# An antibody Fv against a bacterial DUF3126 protein

## The starting interface

The starting design is an antibody Fv directed at a bacterial DUF3126 domain-containing protein. All structures and binding changes here come from computation, and none has been measured in the laboratory.

Target sequence: MNADEIKKLDNYFKTIFQNSALQVKARPKKDDSCEVYIRDEFLGIIYRDEDEDELSYNFSMAILDVDLEN

Starting design: VH: QVQLLESGGKLVKPGGSLRLSCAASGFTFDDYDMIWIRQAPGKGLEWISYIRRDDGETIYADSLMGRFTISRDNAKNSLYLQMNSLRTEDTAVYYCARSATNDPLLRRLRFISGHWGQGTLVTVSS VL: DIVMTQSPLSLPVTPGEPASISCRSSQSLKGLVHADKLEWYLQKPGQSPQLLIYLVRVRFSGVPDRFSGSGSGTDFTLKISRVEAEDAGVYYCMQAHSTPPTFGGGTKVEIK

Predicted complex (target, then binder):
């Protein structure tokens, strides 16, 4: 994924979640994905999905049981 | 099965340089982040450096003051620590450690030292 | 850097009795959304350290259930419900909340 793609995804995440602390960062040596953070905490990965008909992006986040305790 | 073997520790004079190696086996080295930790004789553990599995992000303890460089050679399944301008307080056993997980979705666990080598002793003395 | 302070420095324990080790951080380890990044390691005499617990309370693979972790923010505790002879060694906490990660000074558990 190039820098322009990452910048667009970064702006999209900040906008849709209404949270300027969200950041989208490149993955080293991975062209098909990028990482999502909130205030330096890792959340998950956006995978680029390019079917012949259209380009899309899928966000995946692993939630551990221990994270659900308040 | 997972094995990490440090080497290169020896006696060095203050101001000298030394390169440590860590040979990895029993796992896919390319997939794991790697860590150096040291322990001065009779003292506690000190975290010193981290390298991301692809020669990406590196992190150093502030106490190193830019004197150490972590690197890796994935083709040789090897982790390195280049130590320059050595001081007597750098005398320690140096441990190589592997991150506990290689799952890209669990990156927030990257500093967890799941497997440790046996250590190599570096002595800095005149 | 976040300073990690452990107490006690030395803890003699009779086999079969409980043990409790305290770890305090100079700053809160609370994240916005995730469990606190606090780990416990054991170094048995003459051995390399081994991971016991991560994310405050999650036991690493192969760690007996007599080891448990608790706490949040700045105060954390490792408990051993019934100490065995093989539990002797130095216990270290470590924070991974901020870079660089930092260890506590260690607590030496001795079997009496």
């Amino acid at each position: 994924m190039n820098a322009d793609e990452i910048k667009k995804l970064d702006n999209y995440f900040k906008t849709i979640f209404q949270n300027s602390a969200l950041q989208v960062k490149a993955r080293p040596k991975k062209d098909d994905s990028c990482e999502v953070y909130i205030r330096d905490e890792f959340l998950g990965i956006i995978y680029r999905d390019e079917d012949e008909d259209e380009l899309s992006y899928n966000f995946s986040m692993a939630i551990l049981d221990v994270d659900l305790e308040n | 099965q997972v094995q990490l073997l440090e080497s290169g520790g020896k006696l060095v004079k203050p101001g000298g340089s030394l390169r440590l190696s860590c040979a990895a086996s029993g796992f896919t080295f390319d997939d794991y982040d790697m860590i150096w930790i040291r322990q001065a004789p009779g003292k506690g553990l000190e975290w010193i450096s981290y390298i991301r599995r692809d020669d990406g992000e590196t992190i150093y303890a502030d106490s190193l003051m830019g004197r150490f460089t972590i690197s890796r050679d994935n083709a040789k399944n090897s982790l390195y620590l280049q130590m320059n301008s050595l001081r007597t307080e750098d005398t320690a056993v140096y441990y190589c450690a592997r991150s506990a997980t290689n799952d890209p979705l669990l990156r927030r666990l990257r500093f967890i030292s799941g497997h440790w080598g046996q250590g190599t002793l570096v002595t800095v003395s005149s | 850097d976040i300073v990690m302070t452990q107490s006690p420095l030395s803890l003699p324990v009779t086999p079969g009795e409980p043990a409790s080790i305290s770890c305090r951080s100079s700053q809160s380890l609370k994240g916005l959304v995730h469990a606190d990044k606090l780990e416990w390691y054991l170094q048995k005499p003459g051995q390399s350290p081994q991971l016991l617990i991560y994310l405050v309370r999650v036991r690493f693979s192969g760690v007996p259930d007599r080891f448990s972790g608790s706490g949040s923010g700045t105060d954390f505790t490792l408990k051993i419900s019934r100490v065995e002879a093989e539990d002797a060694g130095v216990y270290y906490c470590m924070q991974a909340h901020s870079t660089p990660p930092t260890f506590g000074g260690g607590t030496k558990v001795e079997i009496k």

Residues are numbered sequentially along each chain, not by an antibody scheme.

In CDR-H3, heavy-chain P104, L105 and L106 lie across target I45, S60 and L64, while heavy-chain R107 and R108 form salt bridges with target E35 and D67. CDR-H2 meets the target loop at R27, P28 and K29. Light-chain L32 and A35 make backbone hydrogen bonds to target E41 and D67, and CDR-L2 covers target V66.

Each round changes the parent, meaning the best design so far, and is compared with it.

## CDR-H3 and the light-chain loops

Round 1 makes heavy-chain L106→I + L109→E + light-chain G31→Q. Predicted affinity falls, and the parent stays. I106 still touches target L64, E109 gives up a marginal contact there, and Q31 only grazes target E41. Heavy-chain R52 also loses its contacts, including a salt bridge to target E35, but no single cause stands out.

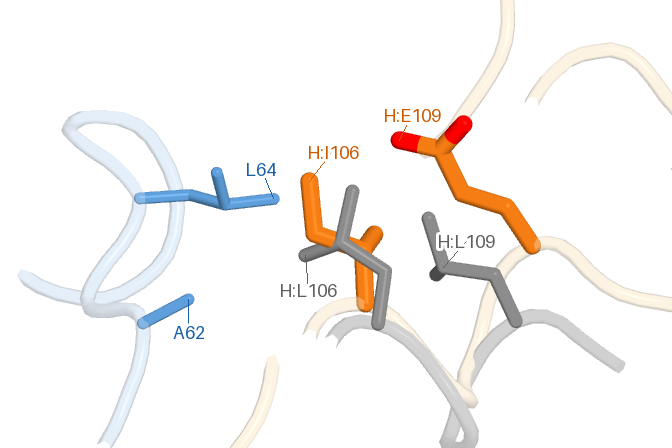
Heavy-chain L106→I + L109→E near target A62 and L64, with old side chains gray, new ones orange and target residues blue. Here and below, any dashes link polar atoms that lie close in one sampled model; some don't hold up in repeat predictions, and the text doesn't count them.

In round 2, heavy-chain R107→Y + R108→Y yields a binder predicted to grip more firmly, which becomes the parent. The arginines' salt bridges disappear, as does a hydrogen bond to target Y37. Both tyrosines rest against target F42, and Y108 hydrogen-bonds to target D67. Burying the exposed phenylalanine under aromatic rings may be worth more than the lost ion pairs.

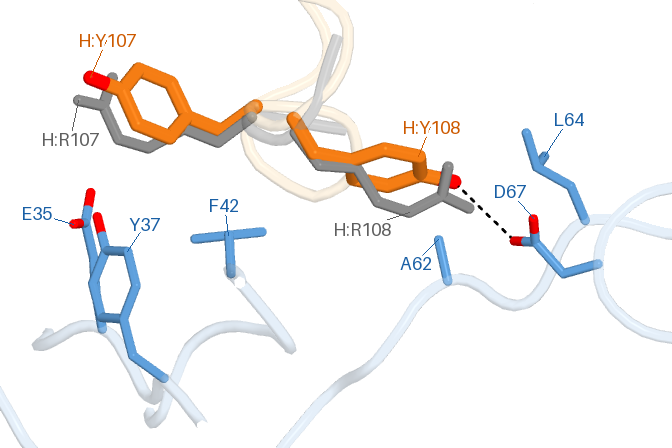
Heavy-chain R107→Y + R108→Y with target E35, F42 and D67.

Owing to heavy-chain Y108→L + light-chain L55→T in round 3, the modelled complex weakens sharply, so the parent is kept. L108 scarcely reaches target F42 and cannot hydrogen-bond to target D67, while T55 nearly loses target V66. Both smaller side chains probably leave hydrophobic surface uncovered.

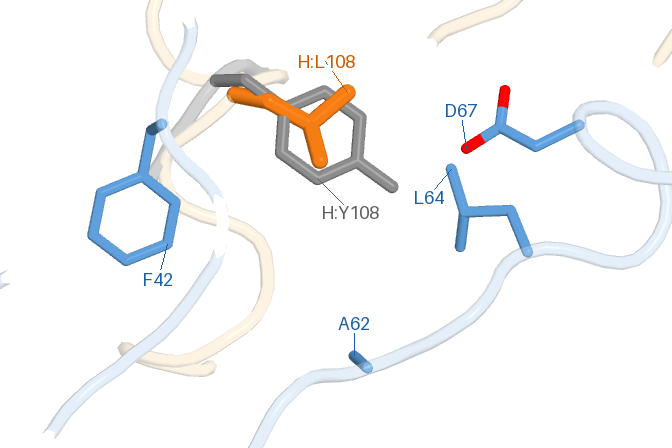
Heavy-chain Y108→L with target F42, L64 and D67.

Round 4 brings heavy-chain R52→M + Y108→A + L109→T, predicted to be a much poorer binder and not retained. A108 and T109 make no stable target contact, and M52 only brushes target P28, where arginine sat closely. Losing the ring at 108 again is a plausible cause, though the other changes may contribute.

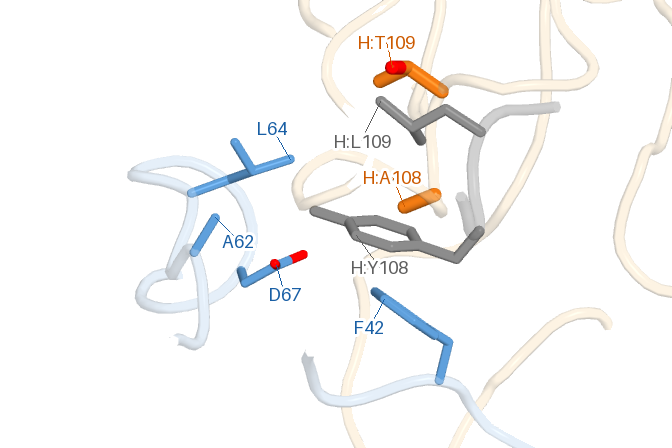
Heavy-chain Y108→A + L109→T near target F42, L64 and D67.

Round 5 tests heavy-chain Y107→W + light-chain L32→K + A35→V. Computed affinity drops, leaving the parent in place. W107 keeps the contact with target F42, and both light-chain backbone hydrogen bonds survive. However, K32 puts a positive charge beside target R39, and heavy-chain Y108 loses its hydrogen bond to target D67, which V35 now presses against. Either could be costly.

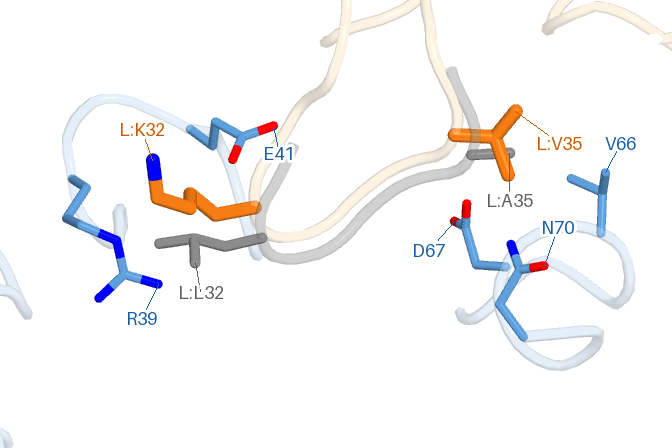
Light-chain L32→K + A35→V with target R39, E41, V66 and D67.

In round 6, heavy-chain L106→G + light-chain G31→A + L32→I gives a far looser predicted grip and is discarded. The light-chain positions touch the target much as before. Glycine, however, abandons target L64, and neighbouring heavy-chain L105 comes away from target I45 and S60. New hydrogen bonds from heavy-chain Y107 and Y108 apparently cannot replace this hydrophobic cover.

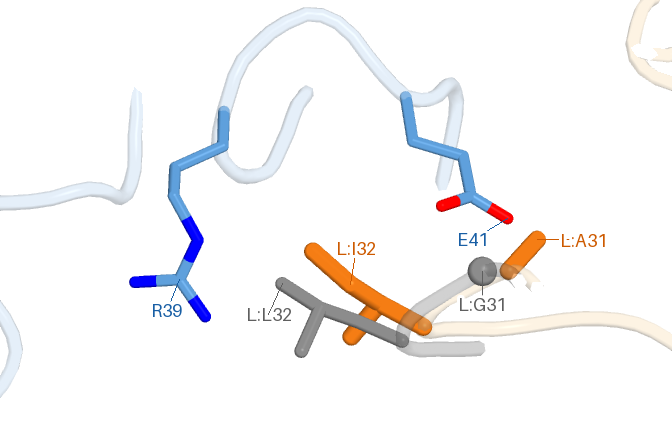
Light-chain G31→A + L32→I beside target R39 and E41.

## Around the target's basic loop

With heavy-chain D54→Y + D103→N + P104→E in round 7, the complex is predicted to strengthen, and all three changes carry forward. Where proline touched only target I45, E104 keeps that contact, forms a salt bridge with target R27 and hydrogen-bonds to target Y47. Y54 settles against target K30, which aspartate only grazed, and position 103 stays off the target. The glutamate is the likeliest contributor, although it is not tested alone.

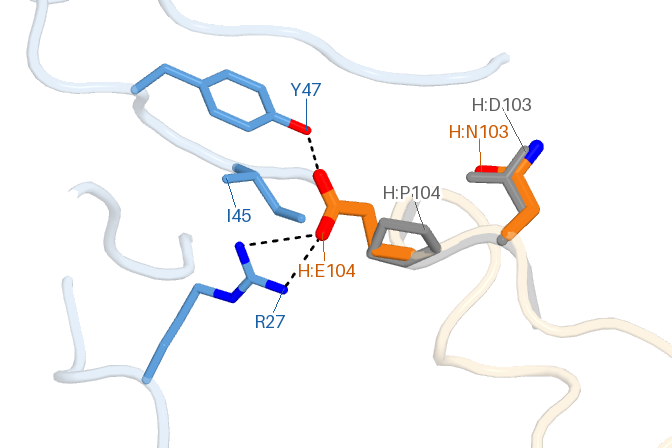
Heavy-chain D103→N + P104→E near target R27, I45 and Y47.

Round 8 introduces heavy-chain R53→Y + Y54→D + A100→L, predicted to bind better and adopted as the parent. Y53 hydrogen-bonds to target K30, whereas the arginine had no stable contact in the parent. The restored D54 now forms a salt bridge with that lysine, and heavy-chain R52 gains a hydrogen bond to the backbone of target P28. L100 does not touch the target. A less positive CDR-H2 plausibly suits this basic loop.

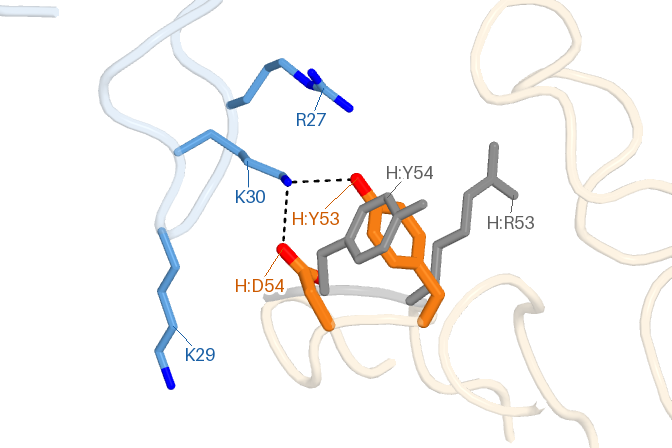
Heavy-chain R53→Y + Y54→D near target R27, K29 and K30, with the old binder laid onto the new pose.

## CDR-H3 and CDR-L3 away from the target

Round 9 makes heavy-chain F111→Y + S113→F + light-chain S98→T. Predicted affinity falls steeply, and the parent stands. None of these positions holds a target contact before or after, yet heavy-chain R52 and Y53 lose their hydrogen bonds to target P28 and K30. The effect is presumably indirect, perhaps through loop shape.

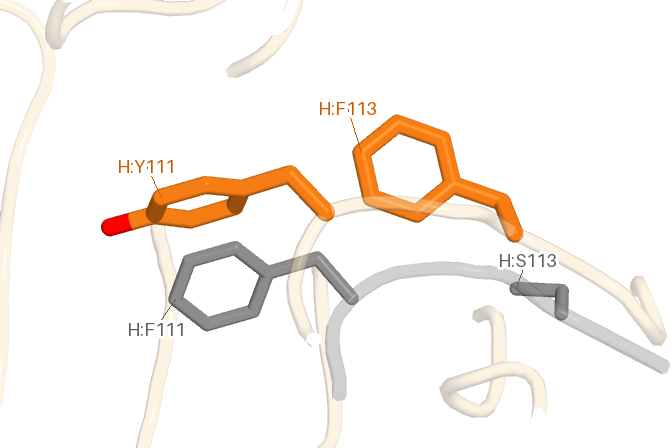
Heavy-chain F111→Y + S113→F, with no target residue close enough to draw.

In round 10, heavy-chain F111→Y + light-chain S98→T yields a binder expected to grip less firmly, and it too is dropped. Neither residue reaches the target, so contacts do not explain the decline. It is milder than in round 9, suggesting that S113→F adds its own penalty there.

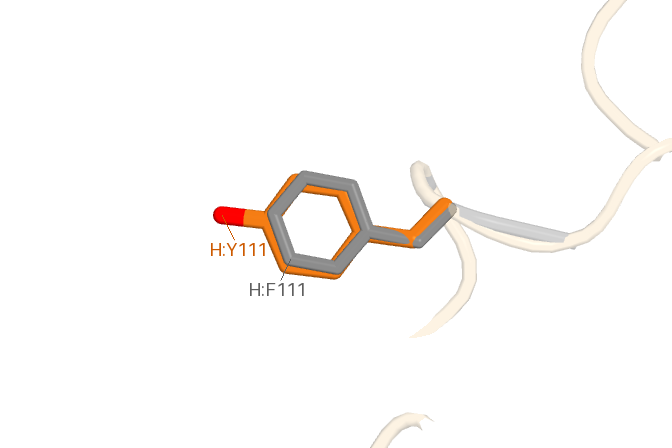
Heavy-chain F111→Y, with no target residue within drawing range.

## The tip of CDR-H3 and its neighbours

Owing to heavy-chain L105→Y + L109→I + light-chain L55→Q in round 11, the modelled complex weakens greatly, and the parent remains. Y105 still meets target I45 and S60, I109 still grazes target L64, and Q55 keeps target V66 while adding a hydrogen bond to target D67. The contacts give no clear reason, though polar groups may fit poorly where leucines were.

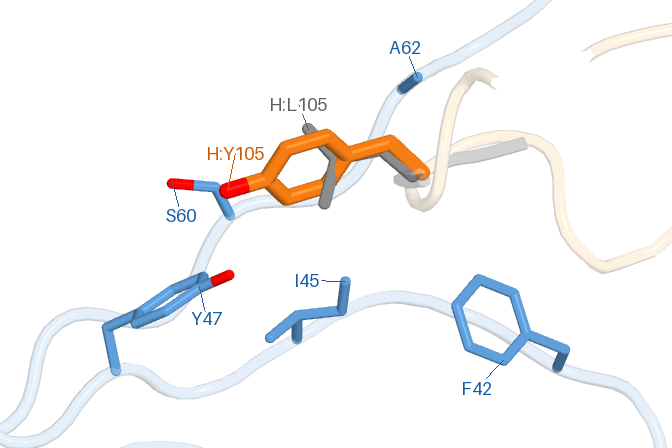
Heavy-chain L105→Y with target I45, Y47 and S60.

Round 12 tries heavy-chain N103→R + L106→F + Y107→D, predicted to be a far poorer binder and set aside. R103 stays clear of the target, and F106 covers target A62 and L64 as leucine did. D107 still touches target F42 but brings a negative charge close to target E35. Repulsion and the missing ring are likely costs, and heavy-chain R52 and Y53 again lose their hydrogen bonds.

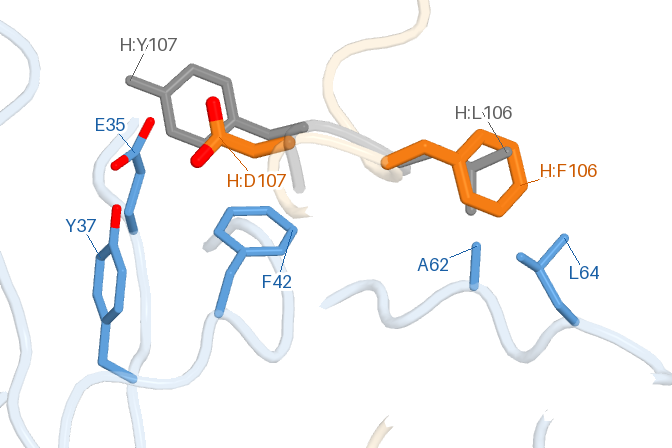
Heavy-chain L106→F + Y107→D with target E35, F42, A62 and L64.

Round 13 tests heavy-chain R52→E + D54→F + L105→V. Computed affinity drops sharply, so the parent is unchanged. E52 loses the arginine's contacts with target P28 and K30, F54 touches K30 without a salt bridge, and heavy-chain Y53 no longer hydrogen-bonds to it. V105 keeps target I45 and S60 and adds A62, so the damage more plausibly lies in CDR-H2.

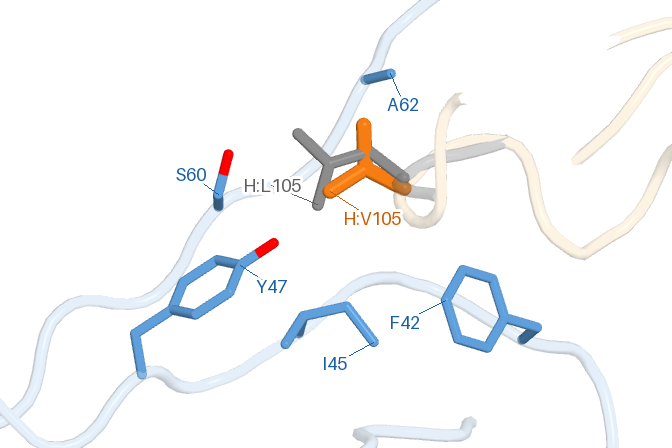
Heavy-chain L105→V with target I45, S60 and A62.

In round 14, heavy-chain D54→V + D55→Y + Y108→L loosens the predicted grip and is not kept. V54 forfeits the salt bridge to target K30, position 55 remains marginal, and L108 contacts target L64 instead of F42. As in rounds 3 and 4, the decline accompanies loss of the ring at 108.

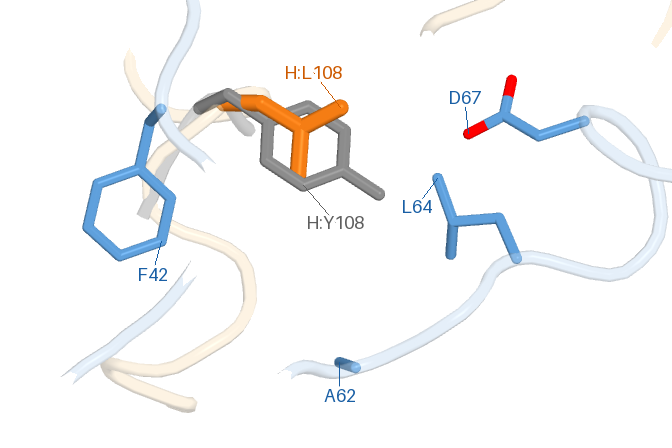
Heavy-chain Y108→L with target F42, A62 and L64.

With heavy-chain Y53→D + L105→E + Y107→R in round 15, the complex is predicted to weaken greatly, and the parent is retained. D53 hardly reaches target K30, while R107 touches target F42 without regaining its original salt bridge. E105 hydrogen-bonds to target Y47 and S60 but leaves I45, probably a poor trade on this largely nonpolar surface.

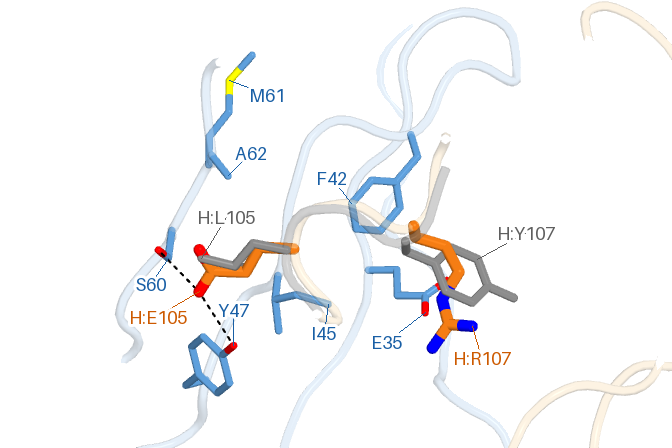
Heavy-chain L105→E + Y107→R with target F42, I45, Y47 and S60.

## The resulting complex

The best design is that of round 8, with a confidently modelled interface and much stronger predicted binding than the start. It carries heavy-chain R53→Y + A100→L + D103→N + P104→E + R107→Y + R108→Y and the original light chain.

Final design: VH: QVQLLESGGKLVKPGGSLRLSCAASGFTFDDYDMIWIRQAPGKGLEWISYIRYDDGETIYADSLMGRFTISRDNAKNSLYLQMNSLRTEDTAVYYCARSLTNNELLYYLRFISGHWGQGTLVTVSS VL: DIVMTQSPLSLPVTPGEPASISCRSSQSLKGLVHADKLEWYLQKPGQSPQLLIYLVRVRFSGVPDRFSGSGSGTDFTLKISRVEAEDAGVYYCMQAHSTPPTFGGGTKVEIK

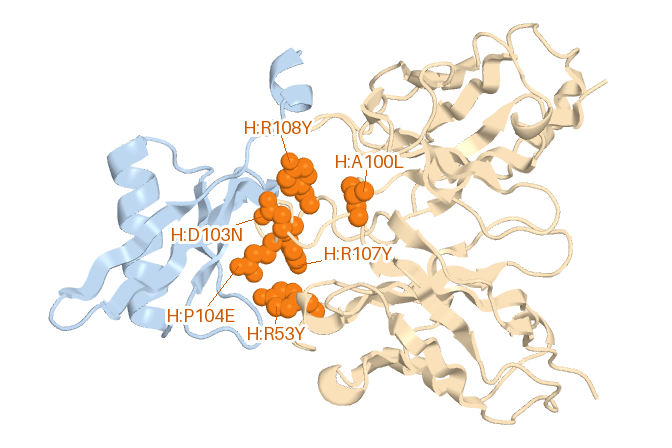
The whole final complex, with the target pale blue, the binder pale orange and side chains that differ from the start as orange spheres.

## What the target wants from a binder

Because changes come in groups, preferences at single positions are inferences. On the target's hydrophobic face, the predictions favor tyrosines at heavy-chain 107 and 108 against target F42, and leucines at heavy-chain 105 and 106 over target I45, S60, A62 and L64.

At the basic loop, they favor acidic and hydrogen-bonding partners: heavy-chain E104 for target R27 and Y47, and heavy-chain Y53 with D54 for target K30. Heavy-chain R52 appears worth keeping despite its charge, perhaps for its bond to the backbone of target P28. The light chain supplies backbone hydrogen bonds from CDR-L1 to target E41 and D67, and nonpolar cover for target V66 from L55 and V58.

The predictions argue against smaller side chains at heavy-chain 106 or 108, and against polar replacements at heavy-chain 105 or light-chain 55. They also disfavor an acid at heavy-chain 107 near target E35, and a base at light-chain 32 near target R39. Even away from the interface, added bulk at heavy-chain 113 appears to carry a cost.